# Tuning a nanobody against a Nocardioides DUF3263 protein

The target is a DUF3263 domain-containing protein from Nocardioides, or possibly one domain of it: MVDLSPRDRELLTVEREWWKYADAKDAAIRERLGLTPETYYRALSEIIDLPGALAHDPLLVKRLRRQRQARQRQRQEGRLGRFGGPTGH

The starting binder is a 126-residue nanobody: QVQLVESGGGLVQAGGSLRLSCAASGRTDGLEIVGWFRQAPGKEREIVGAIDLFDGSTYYADSVRGRVTISRDYAQNTVYLQMNSLKPEDTAVYYCAATELPFVPPEYLGKAADYWGQGTQVTVSS

Backbone model:
Amino acid sequence: MVDLSPRDRELLTVEREWWKYADAKDAAIRERLGLTPETYYRALSEIIDLPGALAHDPLLVKRLRRQRQARQRQRQEGRLGRFGGPTGH
Amino acid sequence: QVQLVESGGGLVQAGGSLRLSCAASGRTDGLEIVGWFRQAPGKEREIVGAIDLFDGSTYYADSVRGRVTISRDYAQNTVYLQMNSLKPEDTAVYYCAATELPFVPPEYLGKAADYWGQGTQVTVSS
Repeated sequence: MVDLSPRDRELLTVEREWWKYADAKDAAIRERLGLTPETYYRALSEIIDLPGALAHDPLLVKRLRRQRQARQRQRQEGRLGRFGGPTGH
Repeated sequence: QVQLVESGGGLVQAGGSLRLSCAASGRTDGLEIVGWFRQAPGKEREIVGAIDLFDGSTYYADSVRGRVTISRDYAQNTVYLQMNSLKPEDTAVYYCAATELPFVPPEYLGKAADYWGQGTQVTVSS
């Protein structure tokens, strides 16, 4: 299994933590990871596909993967000109 | 490849109501979050609110909480901002914004938006 880099592990740690305020998470992203919010979420979406991410934090990674899969199914149901959201039932 | 066009702005008296529309066109099936921002003259742009297109969760800034509602029309690729009890301090250019990035909380939209509209003016007279 390919290990996550220390930064990728810390990114998953930041995502796992509970944040009362968005500004506190923004500060943590900047201070602990040296990232902008855009770069953080782009990296998160790539990291969760790595085998090492699943091994490192299986509950978080499975939850995020299920969330993304559910949204993809809804997009395919809604592709008749919708935003890709639920079918409206 | 996504274009956002705001409409519905105008002049309204204090205490009145107004509904803004954000029409999305292009490859819109990848959008995750859509939201509304405003910028008054001489001030920084600030979030008004945002909606997650899939789970319907919303975020509203404290300055407008209880006076605005964001809703979506999937069939027309349109997101609405209903504003009630309007005040002169609500006078601003209102922008629609959106992101395709997954996992972004709605309150983070302003830091993660891929697309911005050109804006629509709202003027609230006393």

The site is mostly helical. The nanobody's CDR3 lies across target residues from Ala22 to Arg68, CDR1 and CDR2 face the target's Arg71 and Arg75, and part of the framework meets a target loop carrying Phe83. Numbering runs sequentially along each chain, with no antibody scheme.

All structures and outcomes here are a model's predictions, plausible but never measured. Each trial mutates the binder's best design so far, called the parent.

Trial 1. Pro102 in CDR3 rests against the target's Ser45. Is Pro102Val predicted to give a stronger binder, a weaker binder or no change? Result: a weaker binder, so the parent stays. The model cannot place the variant reliably. Valine branches close to the backbone and may suit this bend in the loop poorly.

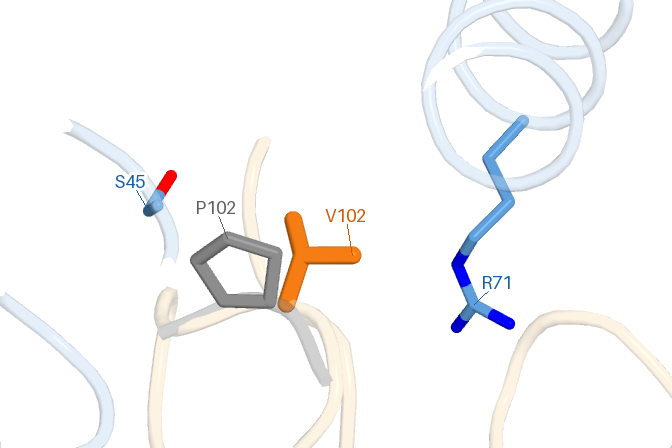
Pro102Val near the target's Ser45 and Arg71, with the old side chain gray, the new one orange and target residues blue. Here and below, any dashes link polar atoms that lie close in one sampled model; the text goes by what most predictions agree on, which may be fewer bonds.

Trial 2. Tyr108 in CDR3 lies against the target's Ala22, Asp26, Pro37 and Tyr41, and hydrogen-bonds to the backbone of the first two. Does Tyr108Gly cost any predicted binding? Result: no, it gains binding and becomes the parent. Glycine only grazes Ala22, so contacts do not explain the gain. Perhaps the ring is an awkward fit.

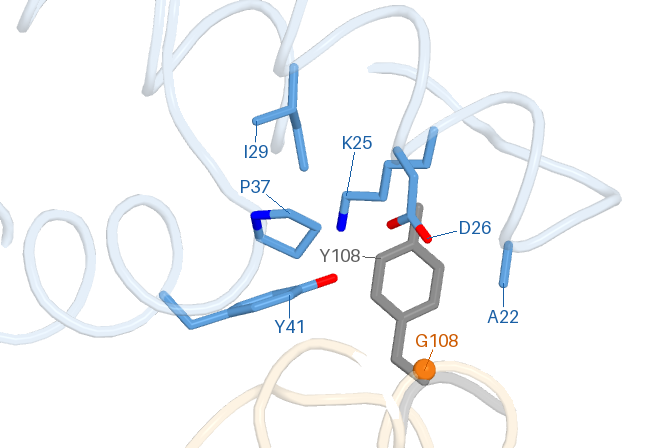
Tyr108Gly beside the target's Ala22, Asp26, Pro37 and Tyr41.

Trial 3. Glu32 in CDR1 forms salt bridges with the target's Arg71 and Arg75. What's the likely effect of Glu32Ser? Result: likely a large loss in binding, and the mutation is dropped. No dependable pose emerges. Short, neutral serine cannot pair with two arginines, which suggests these bridges anchor the complex.

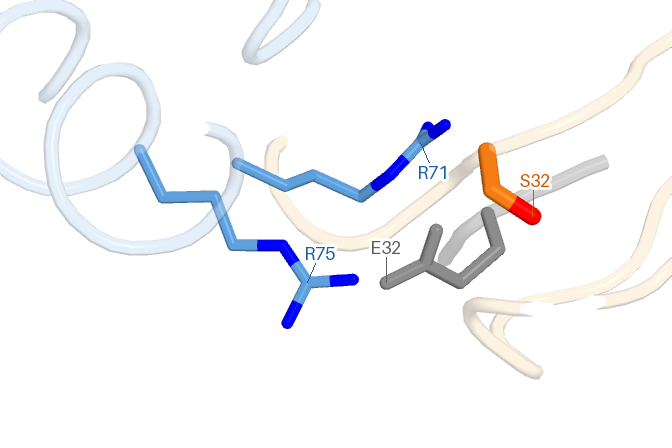
Glu32Ser facing the target's Arg71 and Arg75.

Trial 4. Ala112 in CDR3 just brushes the target's Glu38. Does Ala112Val push predicted affinity up or down? Result: up, and this is the new parent. Valine sits against the target's Pro37 as well as Glu38, and its extra methyl groups probably fill a gap at the interface's edge.

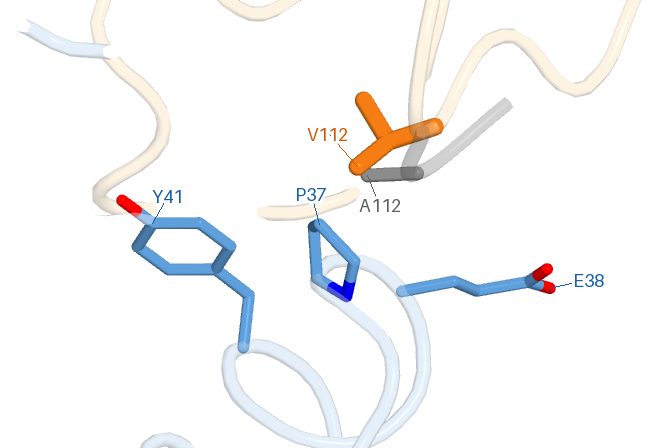
Ala112Val beside the target's Pro37, Glu38 and Tyr41.

Trial 5. In this parent, Pro102 makes only glancing contact with the target's Tyr41 and Ser45. Does Pro102Met disrupt the modelled association? Result: no, it is about the same, and proline stays. Methionine reaches the target's Arg68 without evident benefit. Its flexible, unbranched chain may be easier to accommodate than valine was, though the parents differ.

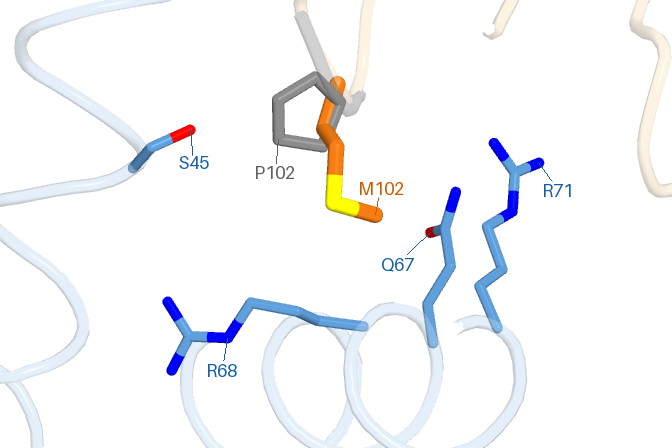
Pro102Met near the target's Ser45, Gln67, Arg68 and Arg71.

Trial 6. In CDR3, Val104 leans on the target's Tyr41, while Lys111 forms a salt bridge with the target's Asp26 and touches Pro37. Where does Val104Trp/Lys111Tyr fall: stronger, weaker or unchanged? Result: predicted to be much weaker, so both are discarded. The binding position becomes uncertain. Tryptophan may crowd Tyr41, and tyrosine gives up a charge pair, but the two effects cannot be separated.

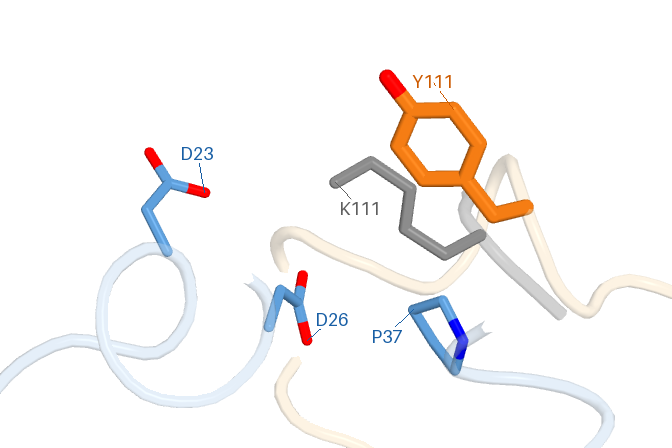
Lys111Tyr laid onto the parent's pose, with the target's Asp23, Asp26 and Pro37.

Trial 7. Phe103 in CDR3 nestles among the target's Leu44, Ser45, Ile48, Leu64, Gln67 and Arg68. Is there a binding cost to Phe103Met? Result: yes, a large predicted loss, and the parent stands. The model finds no convincing arrangement. Methionine is hydrophobic too, but may be too slender and flexible for this largely nonpolar pocket.

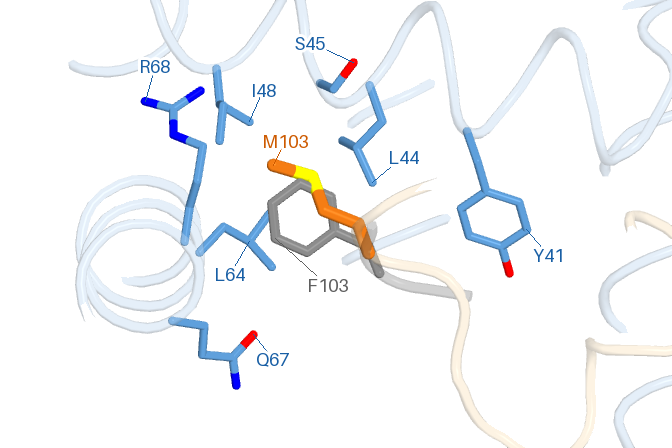
Phe103Met among the target's Leu44, Ser45, Ile48, Leu64, Gln67 and Arg68.

Trial 8. Phe103Tyr adds a hydroxyl to the ring in that same pocket. What is it likely to do? Result: likely a large loss in binding, so phenylalanine remains. Tyrosine hydrogen-bonds to the backbone of the target's Leu64 but loses Ser45 and Arg68. The new bond probably cannot repay the cost of burying a polar group and reseating the ring.

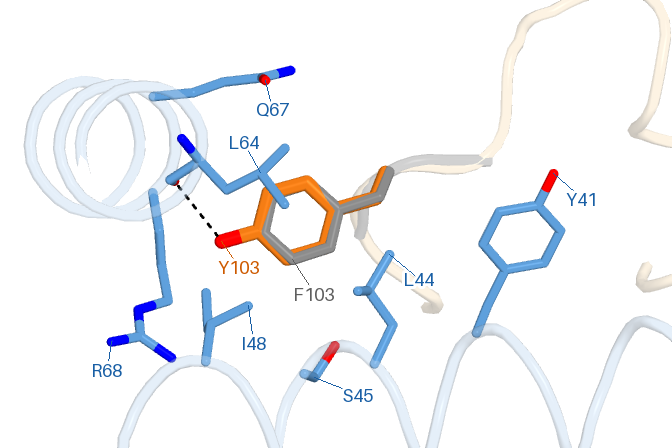
Phe103Tyr with the target's Leu44, Ile48, Leu64 and Gln67.

Trial 9. Gly26 in CDR1 has no lasting contact with the target. Which way does Gly26Phe move predicted affinity? Result: neither direction, it seems, and it is not kept. The pose shifts, and the ring skims the target's Phe83, Gly84 and Gly85. Binder Cys22 meets Phe83, while binder Arg27 comes against the target's Arg82, where repulsion may offset the added packing.

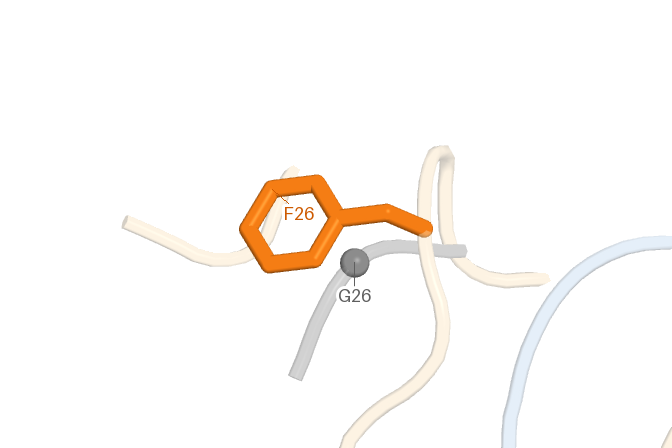
Gly26Phe, with no target residue close enough to be drawn.

Trial 10. Neither Gly108 nor Gly110 in CDR3 touches the target consistently. Does Gly108Met/Gly110Glu disrupt association? Result: no, it is predicted to promote it, and both enter the parent. Met108 settles against the target's Ala22, Lys25 and Pro37. Glu110 sits near the like-charged target Asp23, but binder Lys111 gains a salt bridge to Asp23 and contact with Ala22. Binder Glu107 and Val112 lose the target's Ala22 and Glu38, respectively. The new packing and bridge plausibly outweigh these costs, though neither mutation can take sole credit.

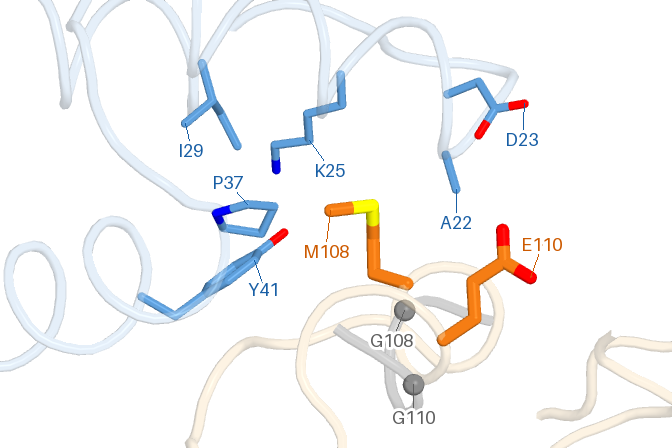
Gly108Met/Gly110Glu near the target's Ala22, Asp23, Lys25 and Pro37.

Trial 11. Glu32 bridges the target's Arg71 and Arg75, and Leu101 in CDR3 lies against the target's Glu38 and Arg42. Should we expect Glu32Arg/Leu101Tyr to bind more strongly, more weakly or the same? Result: far more weakly by prediction, and the parent is retained. No reliable pose is found. Placing arginine against two arginines is the likely problem, consistent with Glu32Ser, but the tyrosine may contribute.

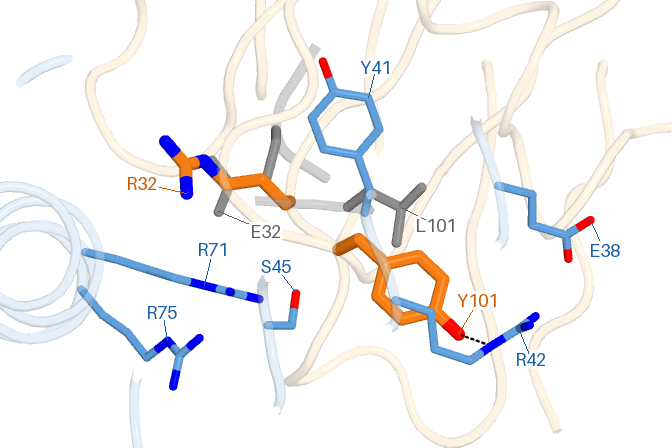
Glu32Arg/Leu101Tyr with the target's Glu38, Arg42, Arg71 and Arg75.

Trial 12. In CDR2, Asp52 pairs with the target's Arg71, and Phe54 covers the target's Arg71, Gln74 and Arg75. Does Asp52Tyr/Phe54Met cost us anything? Result: yes, predicted binding falls sharply, and neither is kept. Tyr52 finds no steady partner, and Met54 touches only Arg71. Binder Asp55 loses its bridge to Arg71, and binder Glu32 loses its bridge to Arg75. Together the mutations seem to unravel the network around these arginines.

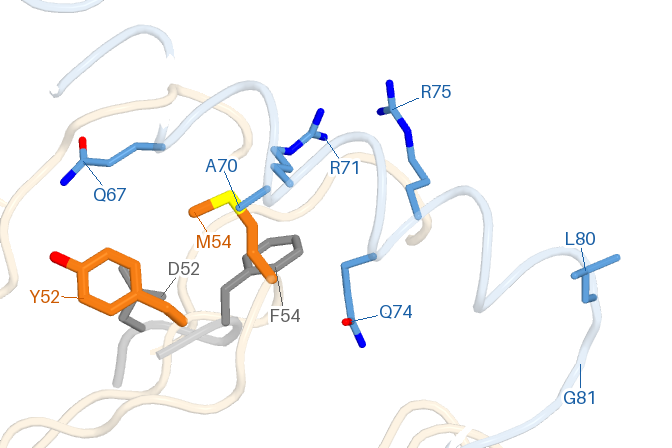
Asp52Tyr/Phe54Met beside the target's Arg71, Gln74 and Arg75.

Trial 13. Asp29 in CDR1 hydrogen-bonds through its backbone to the target's Arg75, and Glu110 lies near the target's Asp23. What's the likely effect of Asp29Tyr/Glu110Asn? Result: likely no real change in binding, so the parent continues. Tyr29 keeps the backbone bond and adds packing against the target's Arg75 and Arg79. Asn110 removes the like-charge pairing, but binder Lys111 loses packing on the target's Ala22 and Asp23. Gains and losses may cancel.

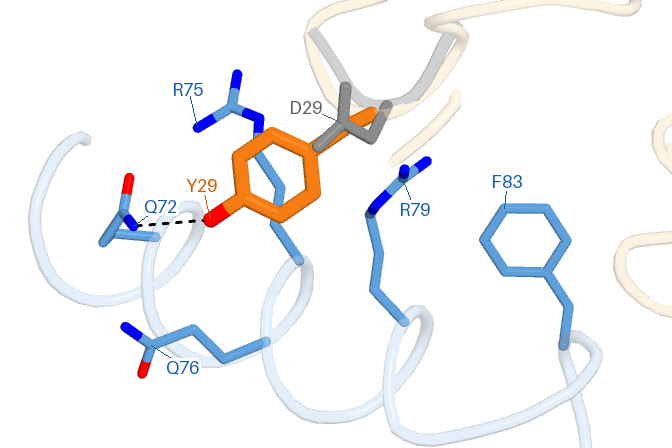
Asp29Tyr near the target's Arg75 and Arg79.

Trial 14. Pro105 in CDR3 sits against the target's Tyr41. Does Pro105Val raise or lower predicted affinity? Result: it lowers it, and proline is retained. Valine scarcely reaches Tyr41, and contacts reshuffle along the loop, with binder Phe103 losing the target's Ser45. Proline probably both packs against the aromatic ring and holds CDR3 in shape.

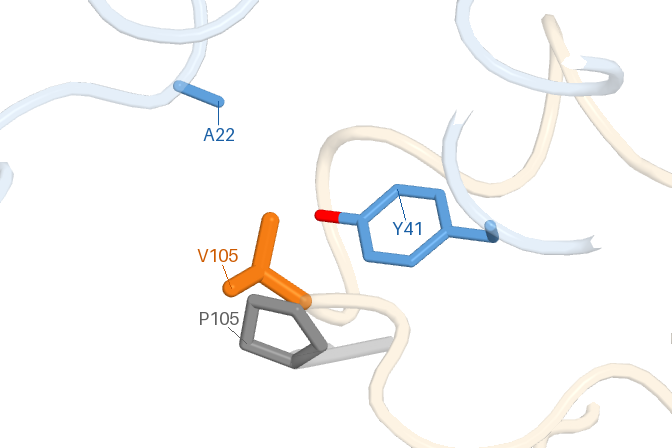
Pro105Val beside the target's Ala22 and Tyr41.

Trial 15. Gly26 makes no steady contact, while Met108 touches the target's Ala22, Lys25 and Pro37. Does Gly26Ser/Met108Val disrupt association? Result: yes, the modelled association weakens, and both are dropped. Ser26 stays clear of the target, and Val108 only brushes the target's Ala22, Pro37 and Tyr41. Valine may lack methionine's reach, though serine could also disturb CDR1.

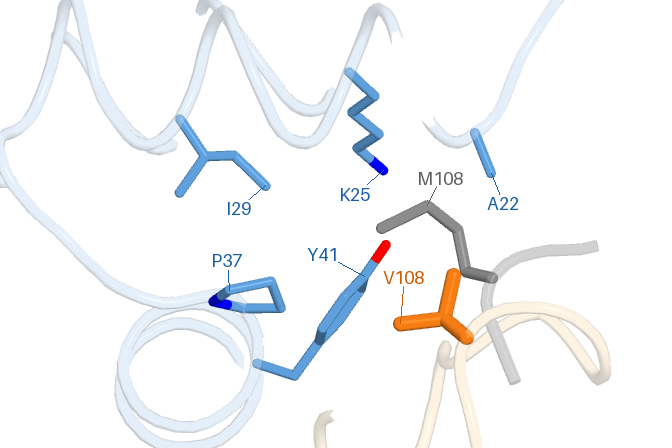
Met108Val near the target's Ala22, Lys25, Pro37 and Tyr41.

Trial 16. Asp29 makes its backbone bond to the target's Arg75, and Phe103 fills the pocket around the target's Leu44 and Leu64. Is Asp29Gln/Phe103Leu a stronger binder, a weaker one or unchanged? Result: essentially unchanged in prediction, and the parent stays. Gln29 preserves the backbone bond. Leu103 holds the target's Leu44, Ser45 and Leu64 but gives up Ile48, Gln67 and Arg68. Compact, nonpolar leucine may fit where methionine and tyrosine did not, although the parent differs and Gln29 could mask a cost.

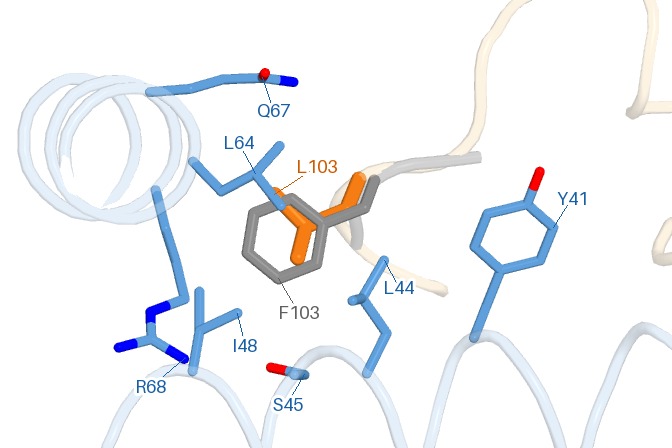
Phe103Leu among the target's Leu44, Ser45, Ile48 and Leu64.

The best design comes from trial 10 and carries Tyr108Met/Gly110Glu/Ala112Val relative to the start. It is predicted to bind far better than the starting nanobody, with a confidently modelled interface.

Final sequence: QVQLVESGGGLVQAGGSLRLSCAASGRTDGLEIVGWFRQAPGKEREIVGAIDLFDGSTYYADSVRGRVTISRDYAQNTVYLQMNSLKPEDTAVYYCAATELPFVPPEMLEKVADYWGQGTQVTVSS

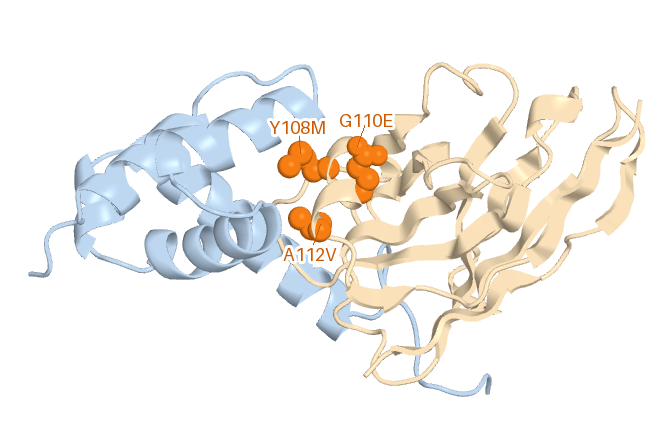
The final complex, with the target pale blue, the binder pale orange and side chains that differ from the start as orange spheres.

What does this target want from a binder? The predictions favor acidic side chains facing its Arg71 and Arg75, above all binder Glu32, supported by Asp52, Asp55 and the ring of Phe54. They favor a snug nonpolar residue at binder position 103: phenylalanine, or possibly leucine. Against the target's Tyr41, they support keeping binder Pro105 and, less certainly, Val104.

Around the target's Ala22 and Pro37, the favored combination is binder Met108, Glu110 and Val112, with Lys111 pairing with the target's Asp23 and Asp26. Binder position 29 appears tolerant, probably because its hydrogen bond uses the backbone. The binder residues that cradle the target's Phe83, including Ala24, Leu53 and Val79, remain untested.

The predictions argue against losing the negative charge at binder position 32, placing methionine or tyrosine at 103, or swapping either CDR3 proline for valine. They also caution against choosing by contacts alone, since the well-connected Tyr108 fares worse than glycine.